The target was an Agenet domain-containing protein from Mesangiospermae.

Target sequence: MGFSRGDLVEVVSKEDGFLGSYYEAIVVCQPLKKDYIVQYKTLLKDDQSDPLTEFVTHSELRPVPPEIPVSRFNLNDQVDAFGNDGWWVGRITGKIGSRYFVYFECSGDECGYFISDLRVHQDWIDGKWVCSK

Starting nanobody (both chains numbered sequentially): QVQLVETGGGLVQAGGSLRLSCAASGNTSGIAIMGWFRQAPGKQRELVAAINNEGKTRYADSVKGRFTISRDNTKGSVYLQMNSLKPEDTAVYYCAAWFIRNVEDSEIYWGRGTQVTVSS

A model of the two together, with the target as the first chain:
Amino acid sequence: MGFSRGDLVEVVSKEDGFLGSYYEAIVVCQPLKKDYIVQYKTLLKDDQSDPLTEFVTHSELRPVPPEIPVSRFNLNDQVDAFGNDGWWVGRITGKIGSRYFVYFECSGDECGYFISDLRVHQDWIDGKWVCSK
Amino acid sequence: QVQLVETGGGLVQAGGSLRLSCAASGNTSGIAIMGWFRQAPGKQRELVAAINNEGKTRYADSVKGRFTISRDNTKGSVYLQMNSLKPEDTAVYYCAAWFIRNVEDSEIYWGRGTQVTVSS
Repeated sequence: MGFSRGDLVEVVSKEDGFLGSYYEAIVVCQPLKKDYIVQYKTLLKDDQSDPLTEFVTHSELRPVPPEIPVSRFNLNDQVDAFGNDGWWVGRITGKIGSRYFVYFECSGDECGYFISDLRVHQDWIDGKWVCSK
Repeated sequence: QVQLVETGGGLVQAGGSLRLSCAASGNTSGIAIMGWFRQAPGKQRELVAAINNEGKTRYADSVKGRFTISRDNTKGSVYLQMNSLKPEDTAVYYCAAWFIRNVEDSEIYWGRGTQVTVSS
């Protein structure tokens, strides 16, 4: 099943430097069967005048994942952390006070996040949401 | 209203090069994305290359490393440099431009196409 004009989606980047990230966007149109134009919700053009618009393929899009409410995360849980206008895949390495620390394998960085900036990581595989093991 | 006119097509031997040009006229200031598509006889139209007004490019796998798209935002023009041409590249090449104000106010414009024929 494809995406339609107005759908809220996440762009799943395959580019170096953006591996493991998800950015929210809205489908503008579908020029061909497997091709879409999206406008990002928060990413802006370089001059910051308007939201960024991009040509993407069906394989670079997924729906917005369902919310999975949790009261806490445990060591080694796979999470998405919100930063720089997008969600970044990482793993819980600890907690100090109200902050969870998340390690990002792609960059080697470790940063602290409040639970409100974290979500359970999910993969979109063959039209189904799959939680990490 | 946007009108697109392609030029630069023709007959070329395999291994040769061509440069396609597409000139946009009319109200071009709202064009967010321009691109090139192609359609061979009996086949569906397919993306060749696209470029947004920030210069980010996208290519079909079959043309990566051989074709280069570029854009002149001030003229509303887009270009396709086609190198190392193969007979499989034979098609009518269409320019496309997306006018996008927002999700509900968008329109696509197509050119009439220019024939590219690559002989073996």

All structures and binding outcomes here were predicted by computation, and none was measured in an experiment.

## Round 1

The CDR2 mutations p.Lys56Arg/p.Arg58Lys were together expected to help, and became the current lead. Arg56 kept the salt bridges to target Glu15 and Glu54 but packed against target Leu52 instead of Glu54. Lys58 retained target Phe55 and Glu60, losing Val56 and a hydrogen bond to the Phe55 backbone. These exchanges did not clearly explain the gain.

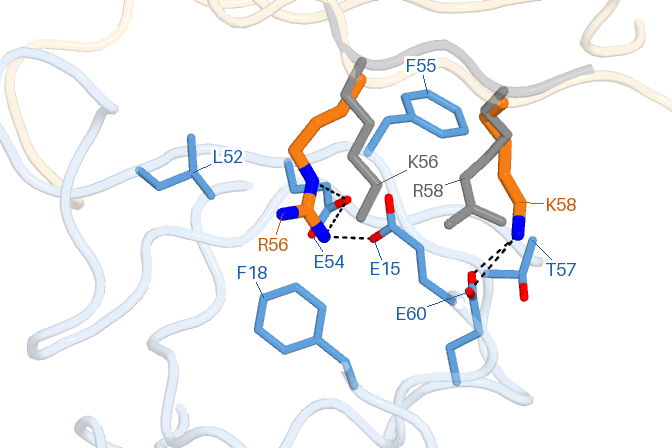
Mutations p.Lys56Arg/p.Arg58Lys near target Glu15, Leu52, Glu54, Phe55 and Glu60, with old side chains gray, new ones orange and target residues blue. In every panel, a dashed line is a polar contact in that particular model; only those that persist from model to model count as bonds in the text.

## Round 2

In CDR1, p.Ala32Pro was predicted to be harmless but no improvement, so the current lead stayed. Alanine had rested against target Thr53, whereas proline only grazed it, suggesting that this contact mattered little.

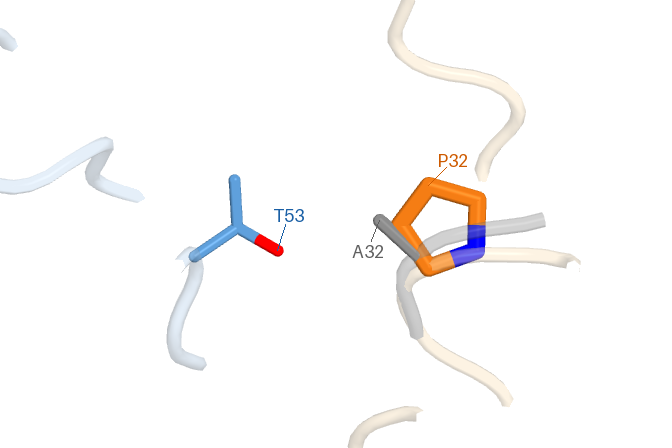
Mutation p.Ala32Pro beside target Thr53.

## Round 3

The CDR2 mutation p.Asn53Asp scored above the current lead and replaced it. Asparagine had hardly reached target Lys45, while aspartate formed a salt bridge with it. Adding a complementary charge with almost no change in size probably accounted for the gain.

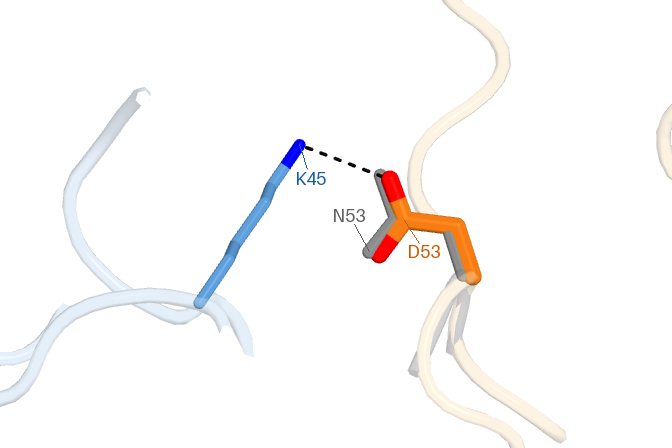
Mutation p.Asn53Asp beside target Lys45.

## Round 4

The pair p.Glu54His/p.Arg56Ile was computed to be unfavorable. Binder Glu54 had packed against target Lys45, Asp46 and Leu52 and hydrogen-bonded to the Asp46 backbone, despite the nearby like charge. Histidine kept only Leu52. Ile56 touched target Leu52 and Glu54 but could not form arginine's salt bridge. Either polar loss could have been responsible.

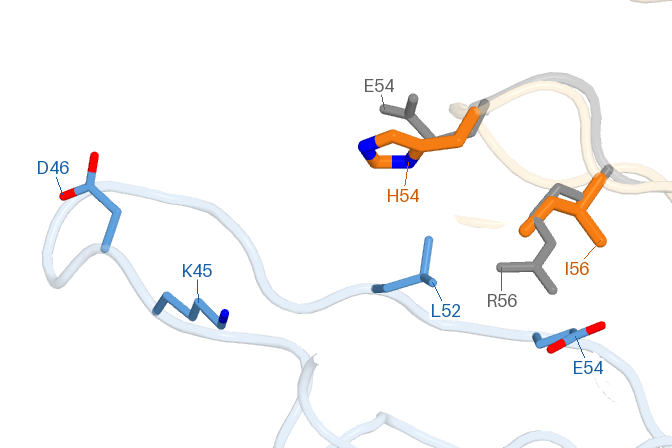
Mutations p.Glu54His/p.Arg56Ile near target Lys45, Asp46, Leu52 and Glu54.

## Round 5

With p.Ala50Met in CDR2, the nanobody was far less likely to bind, by the model. Both side chains packed on target Phe55, but binder Phe37 now lost that ring and binder Ile33 lost target Thr53. The longer methionine probably crowded its neighbors off the target.

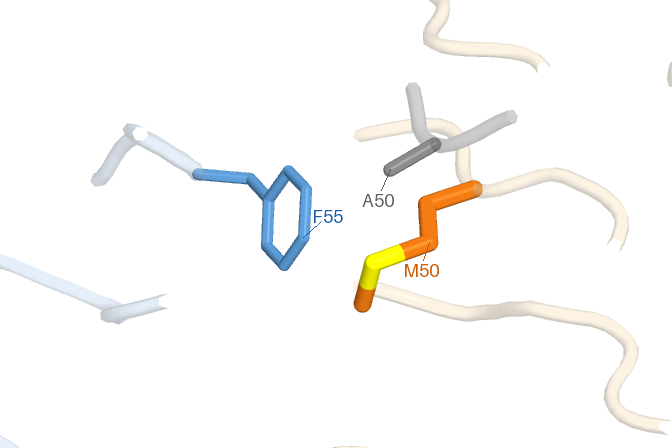
Mutation p.Ala50Met beside target Phe55.

## Round 6

The CDR2 mutation p.Asn52Phe was expected to hurt. It traded a hydrogen bond to the backbone of target Thr53 for packing against target Thr53, Glu54 and Phe55. Binder Arg56 and Lys58 gained polar contacts, but binder Ala50 lost target Phe55. A small polar residue apparently suited this exposed strand backbone better than a bulky ring.

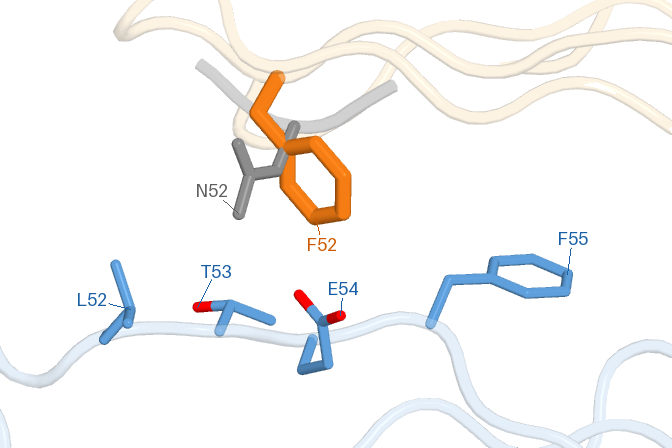
Mutation p.Asn52Phe near target Leu52, Thr53, Glu54 and Phe55.

## Round 7

The combination p.Asp53Ala/p.Glu54Lys/p.Ser106Asp scored far below the current lead. Ala53 touched target Lys45 without a salt bridge, and Lys54 lost the hydrogen bond to the target Asp46 backbone. In CDR3, Asp106 gained a salt bridge to target Arg5. Removing both acids near target Lys45 may have outweighed that gain.

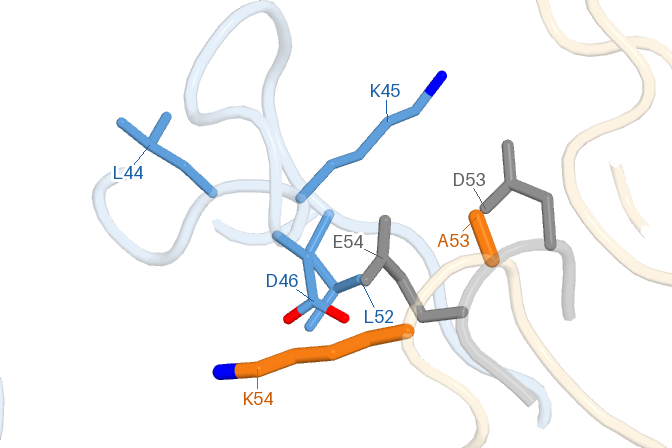
Mutations p.Asp53Ala/p.Glu54Lys near target Lys45, Asp46 and Leu52.

## Round 8

Together, p.Asp53Leu/p.Asn102Gly/p.Val103Ile were predicted to be very harmful. Leu53 gave up the salt bridge to target Lys45. In CDR3, Gly102 remained peripheral, while Ile103 kept target Ile26 but lost valine's contact with target Val28. The missing bridge was again a suspect, although the effects could not be separated.

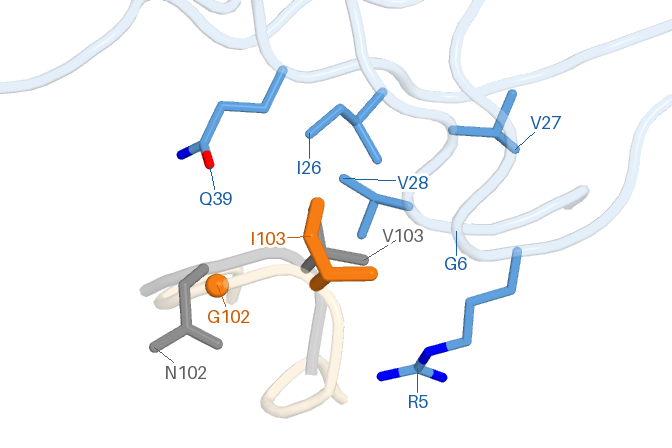
Mutations p.Asn102Gly/p.Val103Ile near target Ile26, Val28 and Gln39.

## Round 9

Pairing CDR1 and CDR3 mutations in p.Ile33Asp/p.Trp98Tyr made binding less likely, by the model. Asp33 hydrogen-bonded to target Thr53 and the Glu54 backbone but lost isoleucine's packing on target Ile37. Tyr98 kept target Ile37 and exchanged Pro31 for Val28 and Cys29. The new hydrogen bonds perhaps could not repay placing a charge against a hydrophobic patch.

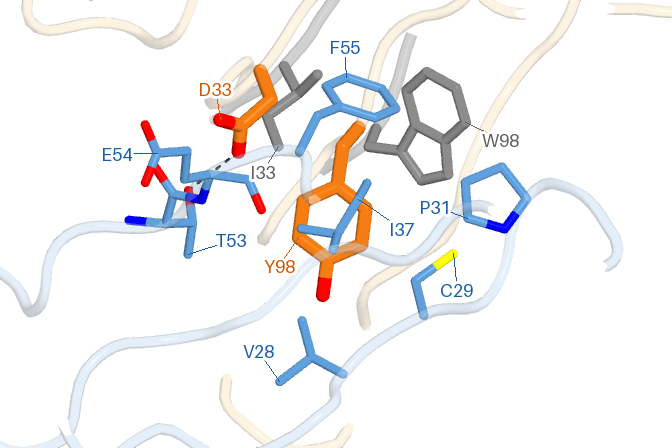
Mutations p.Ile33Asp/p.Trp98Tyr near target Val28, Cys29, Pro31, Ile37, Thr53 and Glu54.

## Round 10

The conservative pair p.Ile33Leu/p.Ile108Leu scored below the current lead. Leu33 gained target Phe55 but lost target Ile37, while position 108 in CDR3 lost only a faint touch on target Cys29. This hinted that shape mattered at position 33, beyond hydrophobicity alone.

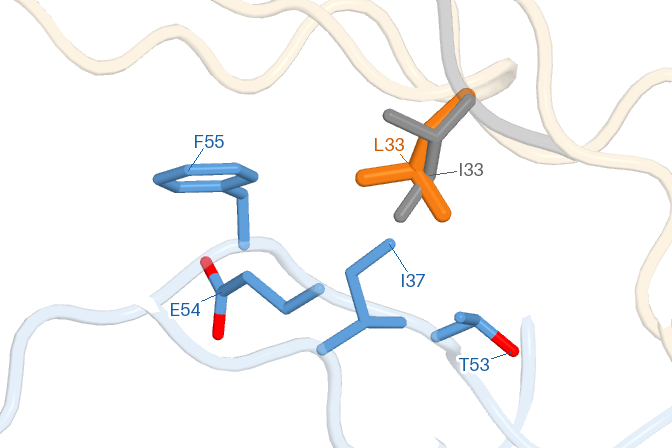
Mutation p.Ile33Leu near target Ile37, Thr53, Glu54 and Phe55.

## Round 11

Shortening a CDR2 acid with p.Glu54Asp was computed to be unfavorable. Aspartate stayed near the like charge of target Asp46 but lost the backbone hydrogen bond and all of glutamate's packing. Binder Arg56 also lost its salt bridge to target Glu54. Glutamate's extra methylene seemed necessary to reach the target loop.

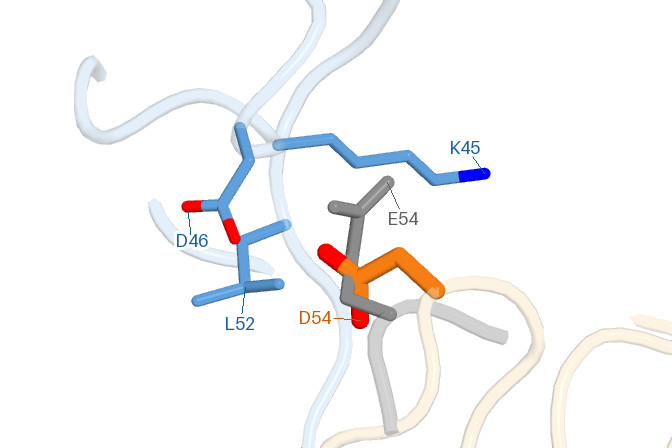
Mutation p.Glu54Asp near target Lys45, Asp46 and Leu52.

## Round 12

In CDR3, p.Trp98Arg/p.Arg101His was expected to hurt badly. Trp98 had covered target Pro31 and Ile37, whereas Arg101 had only brushed target Gln39. The mutant could not be placed reliably on the target, so its contacts were unknown. Putting a charge on the hydrophobic patch was the likelier cause.

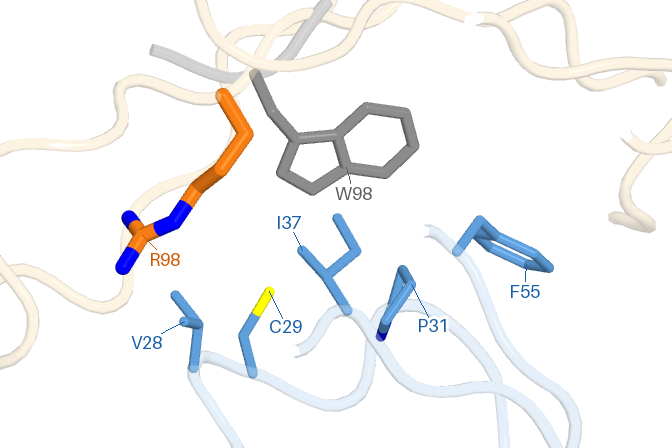
Mutation p.Trp98Arg near target Pro31, Ile37 and Phe55.

## Round 13

On its own, p.Ile33Ser was predicted to be strongly harmful. Isoleucine had packed against target Ile37, Thr53 and Glu54, while serine merely skimmed Ile37. The small polar side chain probably left a gap in the interface.

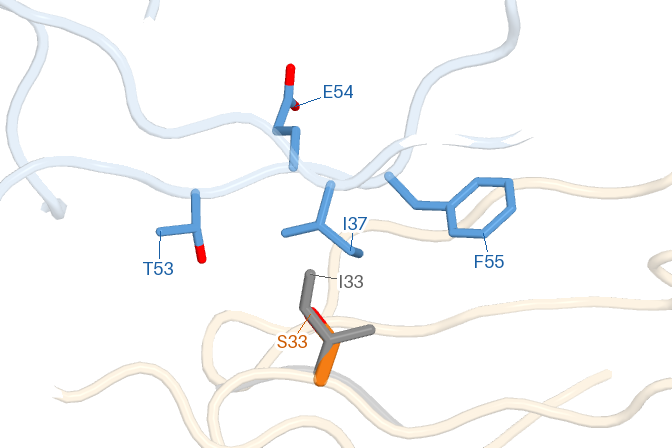
Mutation p.Ile33Ser near target Ile37, Thr53, Glu54 and Phe55.

## Round 14

The combination p.Ser29Ala/p.Glu54Ala/p.Phe99Trp scored below the current lead. Positions 29 in CDR1 and 99 in CDR3 made no lasting target contact before or after. Ala54 lost the hydrogen bond to the target Asp46 backbone and nearly all packing, making it the likeliest cause.

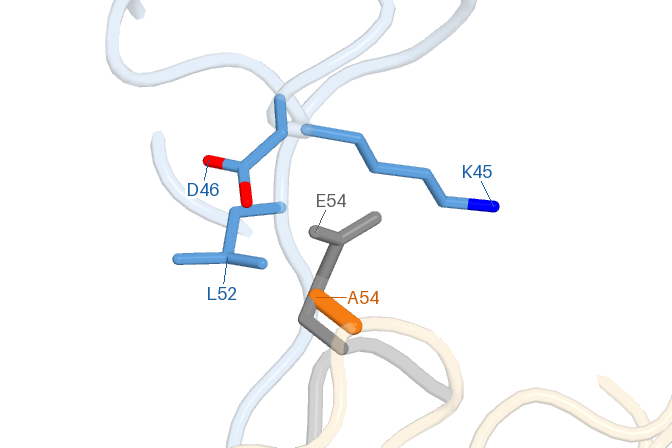
Mutation p.Glu54Ala near target Lys45, Asp46 and Leu52.

## Round 15

The combination p.Thr28Ile/p.Trp98Phe/p.Ile108Ser was computed to be favorable and became the current lead. Phe98 preserved tryptophan's packing on target Pro31 and Ile37 with a smaller ring. Position 28 in CDR1 stayed out of contact, and Ser108 lost a marginal touch on target Cys29. The contacts did not explain the gain or single out one mutation.

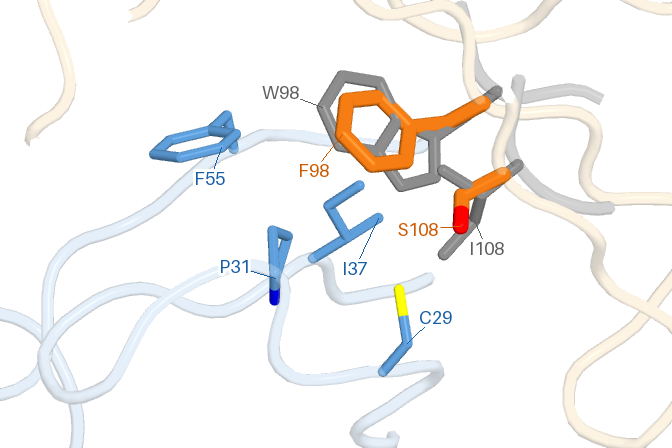
Mutations p.Trp98Phe/p.Ile108Ser near target Cys29, Pro31, Ile37 and Phe55.

## Round 16

The mutation p.Ile33Val scored about level with the current lead and was not kept. Valine lost target Thr53 and Glu54 but held Ile37 and Phe55. Unlike aspartate, leucine and serine, it shared isoleucine's beta branching and packing on target Ile37, which may explain the tolerance.

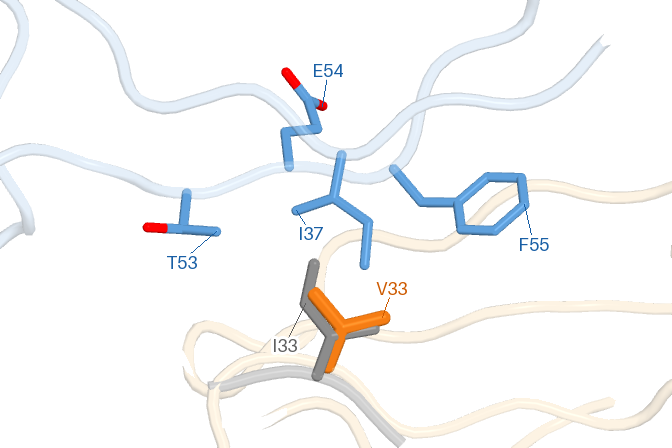
Mutation p.Ile33Val near target Ile37, Thr53, Glu54 and Phe55.

## The final design and the target's preferences

The best design came from round 15 and carried p.Thr28Ile/p.Asn53Asp/p.Lys56Arg/p.Arg58Lys/p.Trp98Phe/p.Ile108Ser. It was predicted to be far more likely to bind than the starting nanobody, although confidence in its interface was only moderate.

Final sequence: QVQLVETGGGLVQAGGSLRLSCAASGNISGIAIMGWFRQAPGKQRELVAAINDEGRTKYADSVKGRFTISRDNTKGSVYLQMNSLKPEDTAVYYCAAFFIRNVEDSESYWGRGTQVTVSS

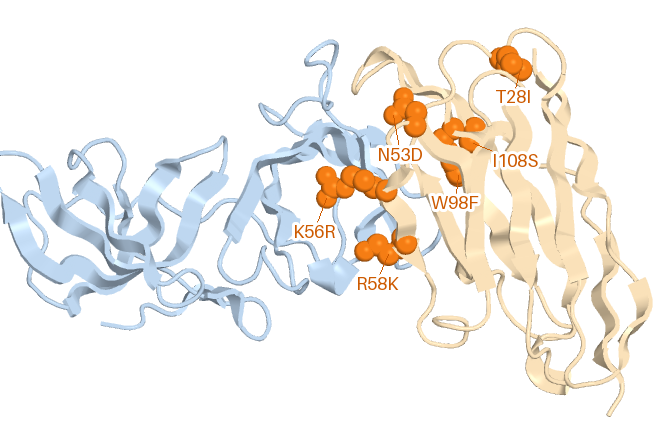
The final complex, with the target pale blue, the binder pale orange and side chains that differ from the start as orange spheres.

The predictions favored a closely fitted hydrophobic center. Target Phe55 was surrounded by binder Ile33, Ala50 and framework residues Phe37 and Leu47. Position 50 did better small, position 33 suited isoleucine or valine reaching target Ile37, and position 98 suited phenylalanine or tryptophan over target Pro31 and Ile37. Binder Ile100 and Val103 extended the packing to target Val28 and Ile26.

Around this center, the predictions favored polar CDR2 residues: Asn52 for the target Thr53 backbone, Asp53 for target Lys45, and a full-length glutamate at 54 for the target Asp46 backbone. Binder Arg56 and Lys58 supplied positive charges opposite target Glu54 and Glu60. The changes to avoid, by the model, were bulk at 50 or 52, replacement of either acid at 53 or 54, a polar residue at 33 and, less certainly, a charge at 98.